User: The target is the bacterial transcription activator effector binding domain-containing protein from Pseudomonadota, and the binder is a nanobody.
Target sequence: MTKNIVGSSTELQVTTEHMNVSDSSNNRKIFNLWRHFMMNNYRKLLPYCVDENIIALEEPITRNHIRKWAAIEIASNAEYSTQTDCLEKLTINGEYFGFIHTGTALQFNQVYQQAIDYLRNNNIKIDENRPRLEIMHRDYLPDNPLSKEEFWIPIIM
Starting binder, the first template: QVQLQESGGGLVQPGGSLRLSCAASGRIPNINSTSWFRQAPGKEREFVATAFWSFGMMFYADSVQGRFTVSRDNAKNTVYLQMNSLKPEDTAVYYCAIDLARRGKPPPDYWGQGTQVTVSS

Predicted structure:
């Protein structure tokens, strides 16, 4: 897989001893990330994008820190400058295993765990050093049981 | 030539509710988002809420978060603003606006004529 990503990101701190406080702060950061990206950047990126899909990324930083992205895939030949809009570029490379979730957002965590278990049961190693991707198509609706999203897990061949 | 028209405004007591509608006079293809703005006398127009036509995403100004809900009826091609727990400071002319899925930033591509909301004892 090779994808050229443009988006904005925020770092989240993960701790098991203070989950409720960290979860509330992290949820607020994620909400503000998507609000800012969708309100200020999404529309003007559309001329440069491969498609109209939005991409959520979870990038590992350290054991206790992750980086969340709100992003879109741009065409490899697109001439877009990120300096004016406080956006960042990221290139995604390497082997991924792709899954499709059909259902509501509430069902997603269970489906995601089933995907992890499938990889383990088939001796497919997950690459903990590369980003995980969720791709939401334009017709995605979190409350619709017929809604589809892709999720991609980096693997070690 | 397509025009937007808001409806559902009026006079309401504090704590009351109103539901505004935004309707187009014709078909508007390839909509990115529909937004609500408001303008009180002597003040600048301010953002209230946005509904994206994709991804099920809605966003609100801090002053209305938790009290206002934007929704869409795909069958009627209509966007609504449900306003609950209304306060005197919500008194304004309310406008809907449409952004098309194309390049660029503000201003929106289409604007409504406005509907008056008055919250008063």
């Amino acid at each position: 897989m090779t994808k050229n990503i443009v988006g904005s990101s925020t770092e989240l701190q993960v701790t098991t001893e203070h989950m409720n406080v960290s979860d509330s702060s992290n949820n607020r950061k994620i909400f503000n990330l998507w609000r800012h990206f969708m309100m200020n950047n999404y529309r003007k990126l559309l001329p440069y994008c491969v498609d109209e899909n939005i991409i959520a990324l979870e990038e590992p930083i350290t054991r206790n820190h992750i980086r969340k992205w709100a992003a879109i895939e741009i065409a490899s030949n697109a001439e877009y400058s990120t300096q004016t809009d406080c956006l960042e570029k990221l290139t995604i490379n390497g082997e991924y295993f792709g899954f499709i979730h059909t259902g509501t957002a509430l069902q997603f965590n269970q489906v995601y765990q089933q995907a992890i278990d499938y990889l383990r049961n088939n001796n497919i190693k997950i690459d903990e050093n590369r980003p995980r991707l969720e791709i939401m198509h334009r017709d995605y609706l979190p409350d619709n049981p017929l809604s589809k999203e892709e999720f991609w897990i980096p693997i070690i061949m | 030539q397509v025009q937007l028209q808001e409806s559902g405004g009026g006079l309401v007591q504090p704590g009351g509710s109103l539901r505004l509608s935004c309707a187009a006079s014709g078909r508007i293809p390839n909509i990115n988002s529909t937004s609500w703005f408001r303008q009180a006398p002597g003040k600048e127009r301010e953002f209230v809420a946005t509904a994206f036509w994709s991804f099920g995403m809605m966003f609100y100004a801090d002053s209305v978060q938790g009290r206002f809900t934007v929704s869409r009826d795909n069958a009627k091609n209509t966007v609504y603003l449900q306003m609950n727990s209304l306060k005197p400071e919500d008194t304004a002319v309310y406008y809907c606006a449409i952004d098309l899925a194309r390049r660029g930033k503000p201003p929106p591509d289409y604007w409504g004529q406005g509907t008056q909301v008055t919250v008063s004892s």
Residues are numbered sequentially along each chain. Structures and binding outcomes alike are computed, not measured.

Start with N32D in CDR1. In the template, N32 only grazes the target's Y42 and R43. Say what the mutation is predicted to do to the interaction with the target.

Model: It is predicted to loosen it, so the template stays. D32 now rests against the target's R43, an apparently good charge match, but the binder's D62 loses its salt bridge to the target's R35. That loss may outweigh the gain.

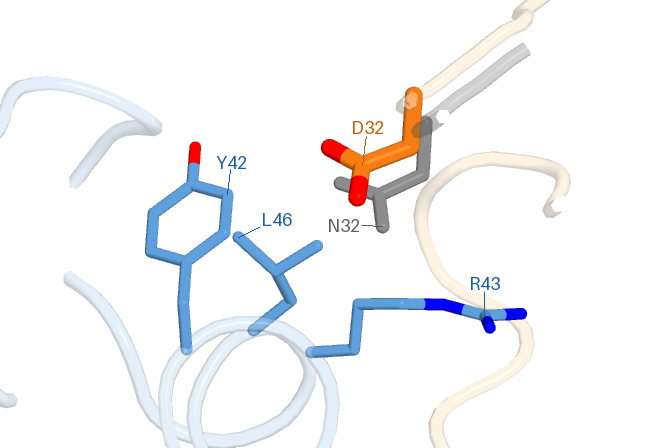
N32D beside the target's Y42, R43 and L46, with the old side chain in gray, the new one in orange and target residues in blue. Each close-up shows one of several predicted models, with close polar atoms joined by dashes; some don't hold up in repeat predictions, and the text doesn't count them.

User: Next is F55I/P107H/D109G. F55, in CDR2, lies against the target's M38, Y42, I54, M136, H137 and R138, and its backbone hydrogen-bonds with that of Y140. In CDR3, P107 brushes the target's R43 and D109 forms a salt bridge with it. What's the predicted binding outcome?

Model: A large predicted reduction; the template is kept. The model doesn't settle on a reliable pose, so there are no new contacts to read. The mutant swaps an aromatic ring for a smaller aliphatic chain and removes the acid facing R43. Either could hurt, and nothing here separates them.

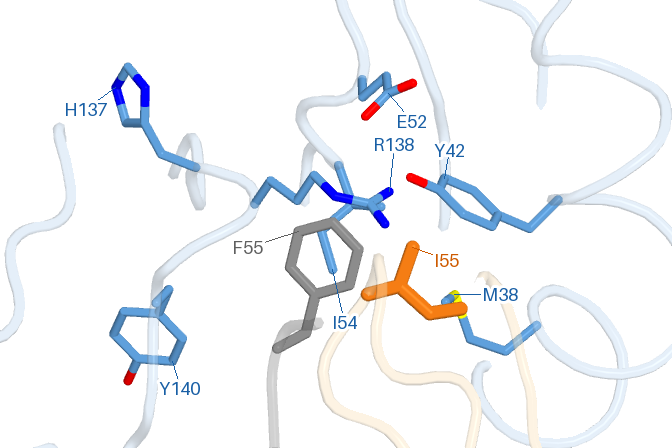
F55I laid onto the earlier design's pose, near the target's M38, Y42, I54, H137, R138 and Y140.

User: With respect to the target, is the I31V/G104N/K105S variant predicted to bind more tightly than the template? I31's backbone hydrogen-bonds to the target's R138. In CDR3, G104 skims R43 and K44, while K105 lies along K44 despite their like charges.

Model: No; weaker binding is predicted, and the template stands. V31 merely brushes R138, N104 grazes the target's P47, and S105 has no lasting contact. M57 gains the target's I54, but D62's salt bridge to R35 and L100's backbone hydrogen bond to R43 vanish. Those lost polar links probably matter, though the three mutations can't be told apart.

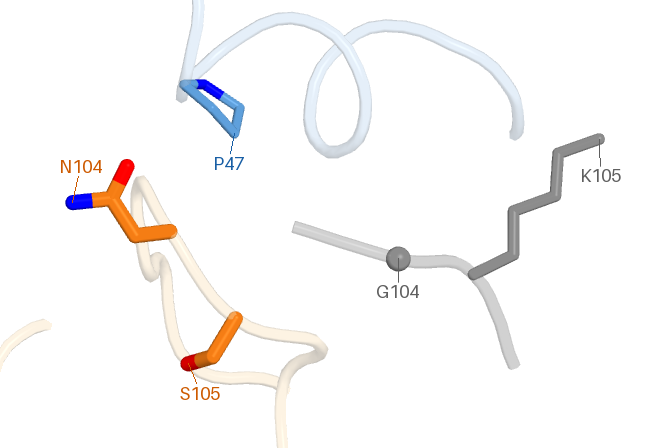
K105S and G104N near the target's P47, with the old binder laid onto the new pose.

User: Consider N30L/F59Q/P106N. N30 has no lasting contact, and P106 brushes the target's R43. F59, in CDR2, nestles among the target's F31, W34, R35, M38 and M39. Is the mutant expected to raise, lower or preserve binding?

Model: It is expected to lower it greatly, so the template is unchanged. No trustworthy placement emerges for the new side chains. A likely factor is Q59, a polar amide where a ring sat among mostly hydrophobic residues, but it was not tried alone here.

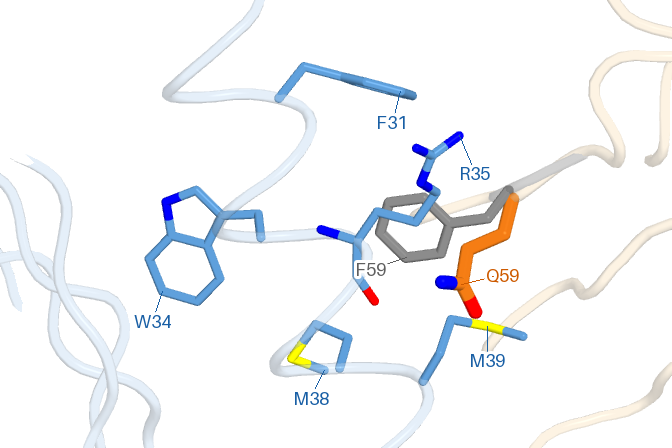
F59Q laid onto the earlier design's pose, near the target's F31, W34, R35, M38 and M39.

User: Now F59R by itself, replacing that same ring among F31, W34, R35, M38 and M39. Is it expected to keep, gain or lose binding to the target?

Model: Likely to lose it, and by a wide margin; the template remains. The predicted pose is too uncertain to show where R59 goes. This time the predicted loss belongs to one mutation. A positive charge probably suits neither the hydrophobic neighbors nor the target's R35.

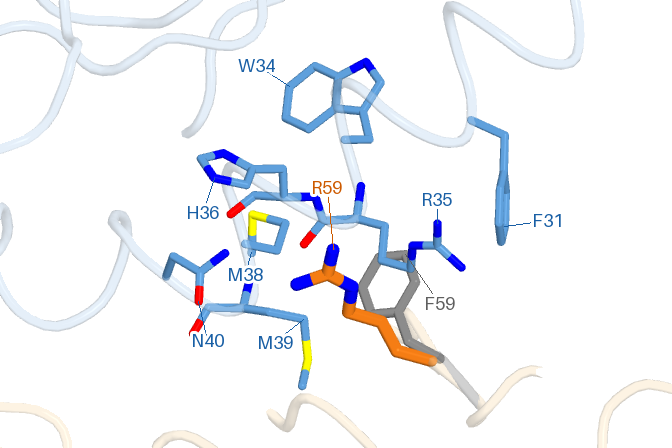
F59R laid onto the earlier design's pose, near the target's F31, W34, R35, M38 and M39.

User: Your verdict on T50L: a predicted help, a hindrance, or neither for binding the target? T50, in CDR2, sits against the target's M39.

Model: A severe hindrance, by prediction, and the template holds. Again the mutation is alone, and again the model gives no dependable pose. Leucine would seem at home beside a methionine, so the problem may be its extra size.

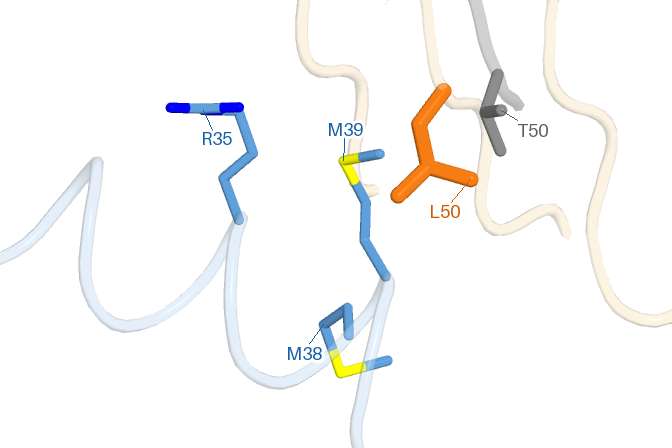
T50L near the target's R35, M38 and M39.

User: T50Y/F52W/F55I/F59D changes four CDR2 positions. T50 touches the target's M39, and F52 covers M38 and M39. F55 spans M38, Y42, I54 and M136 to R138, with its backbone bonded to Y140's; F59 sits among F31, W34, R35, M38 and M39. Say what this is predicted to do to the interaction.

Model: It is predicted to loosen it drastically, leaving the template in place. No contacts can be assigned with confidence. D59 would put a negative charge among mostly hydrophobic side chains, a plausible cost, but with four mutations the blame can't be divided.

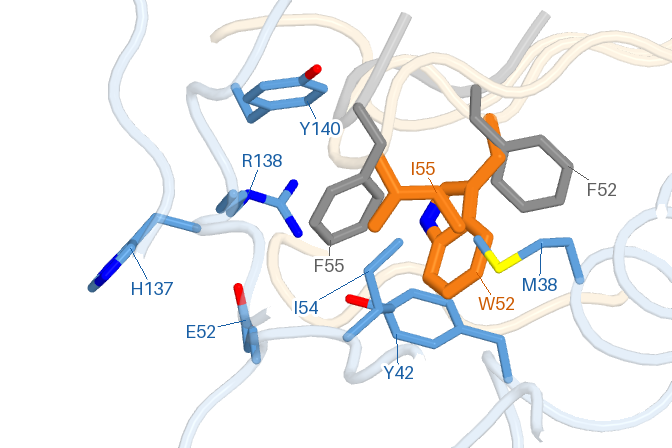
F55I and F52W laid onto the earlier design's pose, near the target's M38, Y42, I54, H137, R138 and Y140.

User: What's the predicted binding outcome of S54D/F55N/G56D? S54 hydrogen-bonds to the target's R138, F55 covers the patch from M38 to R138, and G56 lightly meets Y140, L141 and P142.

Model: A large reduction is predicted, and the template is retained. The modelled interface is unreliable, so D54's possible attraction to R138 can't be checked. Losing the aromatic ring to a small polar N55 is one likely cost among three joint mutations.

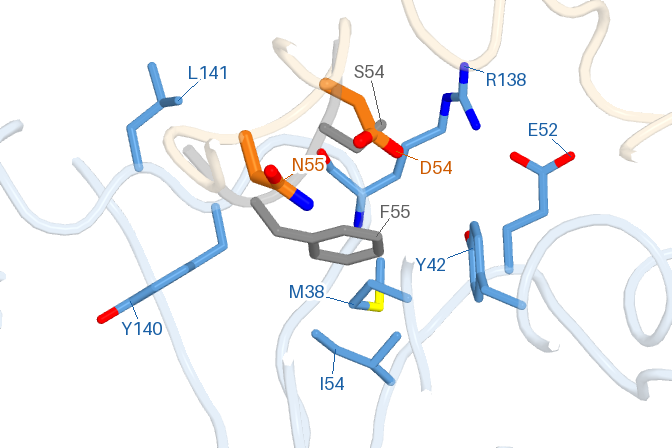
F55N and S54D laid onto the earlier design's pose, near the target's M38, Y42, I54, R138, Y140 and L141.

User: With respect to the target, is I31V/N32Y/F59T/G104E predicted to bind more tightly than the template? I31 has its backbone bond to R138, N32 grazes Y42 and R43, F59 fills its place around M38 and M39, and G104 skims R43 and K44.

Model: No; binding is predicted to be far weaker, and the template carries on. The new residues can't be placed with confidence. T59 is small and lacks a ring, which may leave the hydrophobic patch poorly covered, though the other three mutations could contribute.

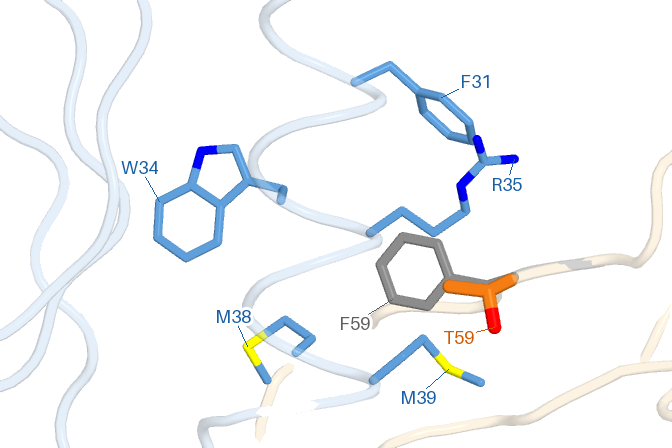
F59T laid onto the earlier design's pose, near the target's F31, W34, R35, M38 and M39.

User: Consider R102D in CDR3. R102 sits close to the target's R43, like charge near like. Is reversing its charge expected to raise, lower or preserve binding?

Model: It is predicted to preserve it, so the template doesn't change. D102 only skims the target's L46. P107 gains contact with R43, while R103 leaves P47 and K105 leaves K44. Relief of the charge clash may simply be offset by those losses.

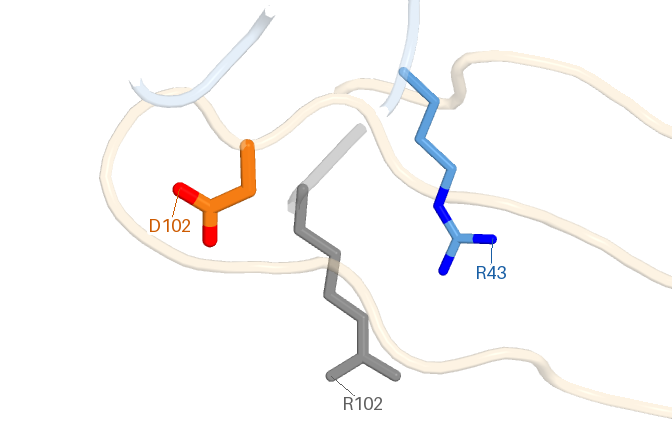
R102D near the target's R43.

User: Is F55W/F59I/R102F/K105R expected to keep, gain or lose binding? F55 and F59 cover the hydrophobic patch, R102 sits near the target's R43, and K105 lies along K44.

Model: Likely to lose much of it; the template survives. The model offers no firm pose. I59 gives up an aromatic ring, a possible cause, but this mutant can't say how W55 would fare without its companions.

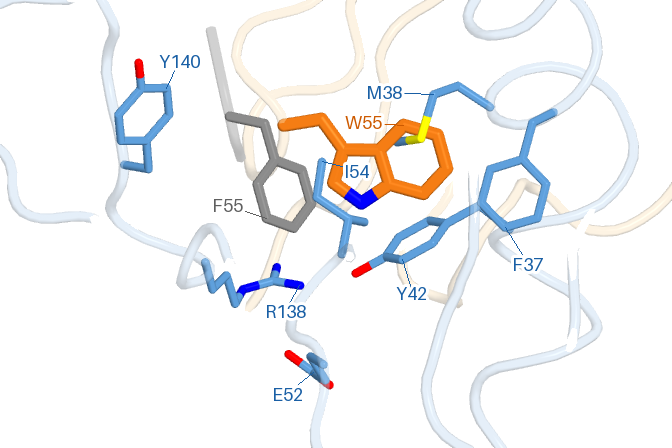
F55W laid onto the earlier design's pose, near the target's M38, Y42, I54, R138 and Y140.

User: Is G56A, a single added methyl in CDR2, predicted to be a help, a hindrance, or neither? G56 lightly meets the target's Y140, L141 and P142.

Model: A hindrance, by prediction, so the template is kept. A56 actually presses more firmly on L141 and P142, and M57 gains I54, while K105 loses K44. These contacts don't explain the weaker predicted binding; perhaps there is little room for even a methyl.

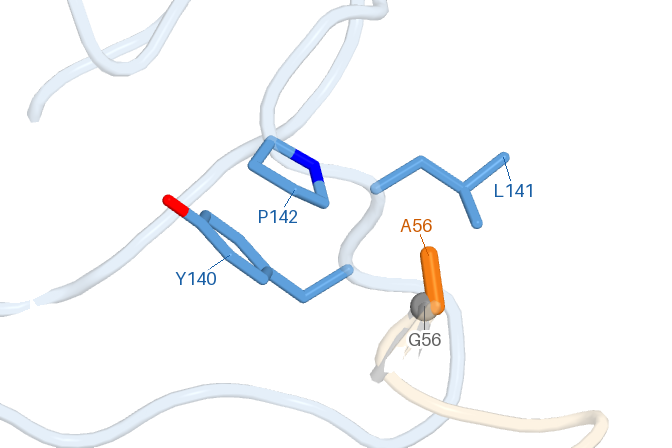
G56A near the target's Y140, L141 and P142.

User: Say what N32L/F55W/R102Q/P106E is predicted to do to the interaction. N32 grazes Y42 and R43, F55 covers M38 through R138, R102 sits near R43 with like charge, and P106 brushes R43.

Model: It is predicted to tighten it, and this mutant becomes the template. L32 settles on the target's Y42. W55 keeps most of F55's contacts, and its side chain hydrogen-bonds to the backbone of M136 and H137. Q102 skims L46, and E106 has no lasting contact. Elsewhere, N30 gains a hydrogen bond to R138, while K105 no longer lies on K44. Tryptophan's larger ring, which can also hydrogen-bond, may help, but the four mutations share the credit.

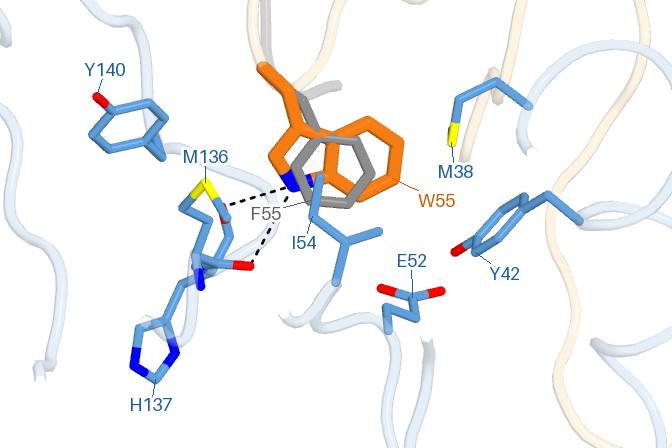
F55W near the target's M38, Y42, I54, M136, H137 and Y140.

User: From this new template, what's the predicted binding outcome of F52S/S54R/Q102T/D109G? F52 rests on the target's M38, S54 hydrogen-bonds to R138, Q102 skims L46, and D109 holds its salt bridge to R43.

Model: A large reduction is predicted, and the template stays. No credible pose results. R54 would bring a positive charge toward the target's R138, one plausible penalty, though losing F52 or D109 could matter as much.

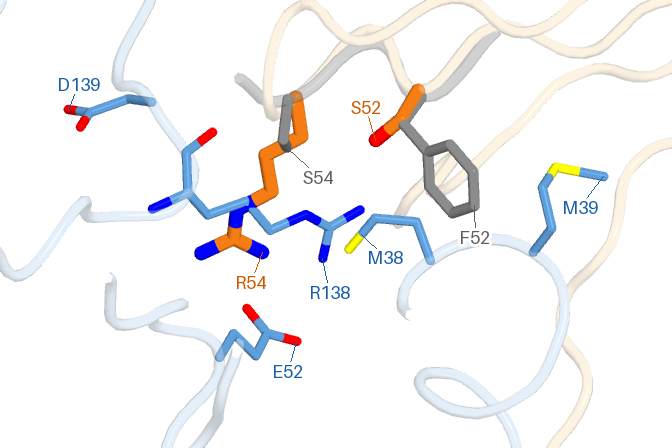
S54R and F52S laid onto the earlier design's pose, near the target's M38, M39 and R138.

User: With respect to the target, is K105S alone predicted to bind more tightly than the template? K105 now just brushes the target's P47.

Model: Yes, tighter binding is predicted, and K105S is carried forward. S105 makes no lasting contact, and P107's backbone hydrogen bond to R43 is even lost, so contacts don't account for the predicted gain. Removing a positive charge near the target's R43 and K44 may.

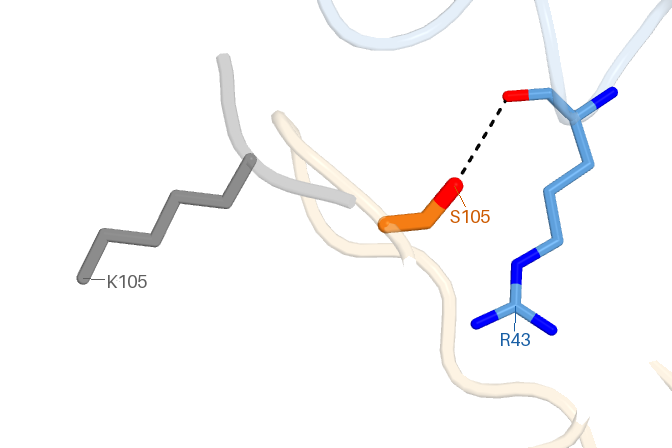
K105S near the target's R43, with the old binder laid onto the new pose.

User: Consider F59Y/G104N/P108T. F59 lies against the target's F31, R35 and M39, G104 has no lasting contact, and P108 brushes R43. Is this expected to raise, lower or preserve binding?

Model: It is predicted to raise it, making this mutant the template. Y59 keeps the same three neighbors, N104 grazes L46 and P47, and T108 loses its light touch. Tyrosine retains the ring, which fits the earlier losses at 59, but the contacts hardly explain the improvement or show which mutation drives it.

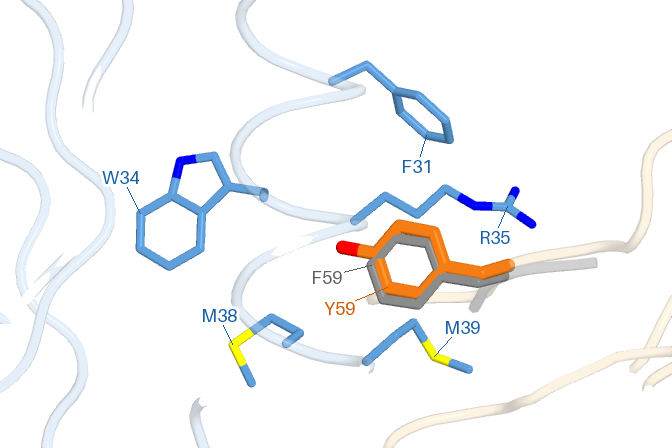
F59Y near the target's F31, W34, R35, M38 and M39.

User: Is I31V/F52Q/D109Y expected to keep, gain or lose binding? I31's backbone bonds to R138, F52 covers M38 and M39, and D109 pairs with R43.

Model: Likely to lose a great deal, so the template stands. Where the new side chains go is unclear. Y109 lacks the negative charge that paired with the target's R43, a probable cost, yet Q52 and V31 may share it.

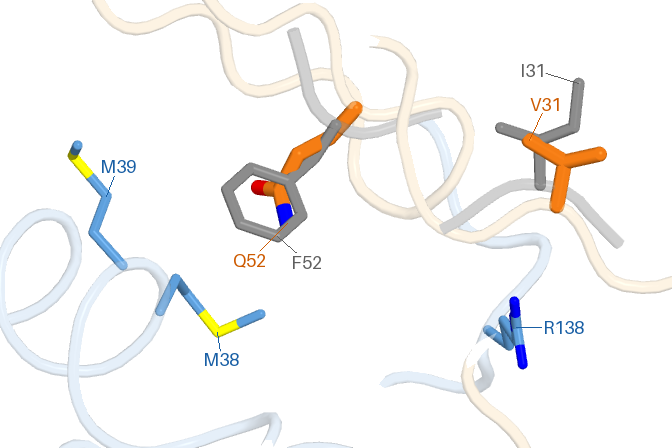
F52Q and I31V near the target's M38, M39 and R138.

User: Your verdict on F52N/Y59I/D109E: a predicted help, a hindrance, or neither? F52 covers M38 and M39, Y59 touches F31, R35 and M39, and D109 pairs with R43.

Model: A major hindrance, by prediction; the template is unchanged. The pose is again unreliable. Two aromatic rings disappear together, which may uncover the hydrophobic patch. E109 keeps the charge on a longer chain, but its own effect is hidden.

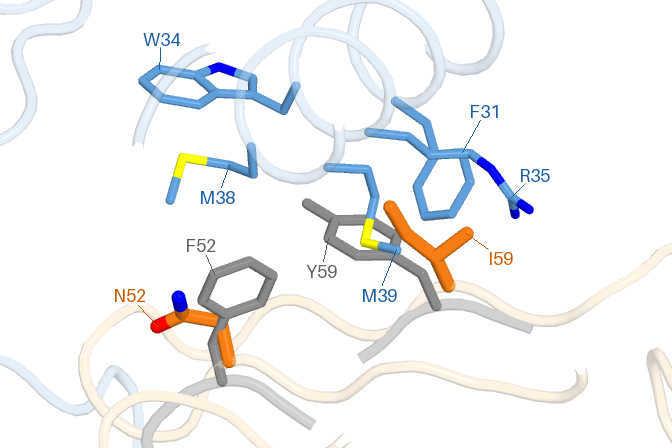
Y59I and F52N laid onto the earlier design's pose, near the target's F31, W34, R35, M38 and M39.

User: Which design is predicted to be best overall, and how does it compare with the start?

Model: The best is the template that came from F59Y/G104N/P108T. It differs from the start by N32L/F55W/F59Y/R102Q/G104N/K105S/P106E/P108T, and its predicted binding is far stronger.
Final binder: QVQLQESGGGLVQPGGSLRLSCAASGRIPNILSTSWFRQAPGKEREFVATAFWSWGMMYYADSVQGRFTVSRDNAKNTVYLQMNSLKPEDTAVYYCAIDLAQRNSEPTDYWGQGTQVTVSS

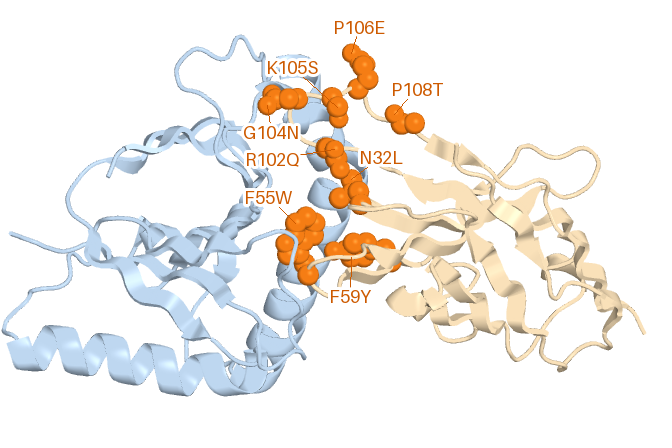
The whole final complex, with the target in pale blue, the binder in pale orange and the side chains that differ from the start as orange spheres.

User: What does this target want from a binder?

Model: The predictions favor an aromatic CDR2 surface over the target's F31, M38, M39 and Y42. Position 59 wants a ring: F and Y serve, R alone fares badly, and Q, D, T and I all appear in losing mutants. Position 55 favors F or W; W appears in one predicted gain and one predicted loss, so its company matters. F52 is best kept, since every mutant changing it is predicted to lose, though it is never changed alone. T50 should stay small, as L alone carries a heavy predicted cost, and G56 should stay glycine.

Around that patch, the predictions favor polar and charged partners. S54 suits the target's R138, and D99 and D109 pair with R43. Every mutant altering D109 is predicted to fare far worse, even with E, but always alongside other mutations. I31's backbone also reaches R138, and I31V appears only in losing mutants. In the final model, R103 reaches the loop from C49 to E52, so not every positive charge in CDR3 is unwelcome.

Position 32 favors L in company, while D alone is predicted to weaken binding. Position 102 doesn't seem to need its positive charge, and K105 is predicted to be better as S in the improved template. Above all, the predictions favor avoiding polar or charged replacements in the aromatic patch, extra bulk at 50 or 56, and needless positive charge beside the target's R43 and K44.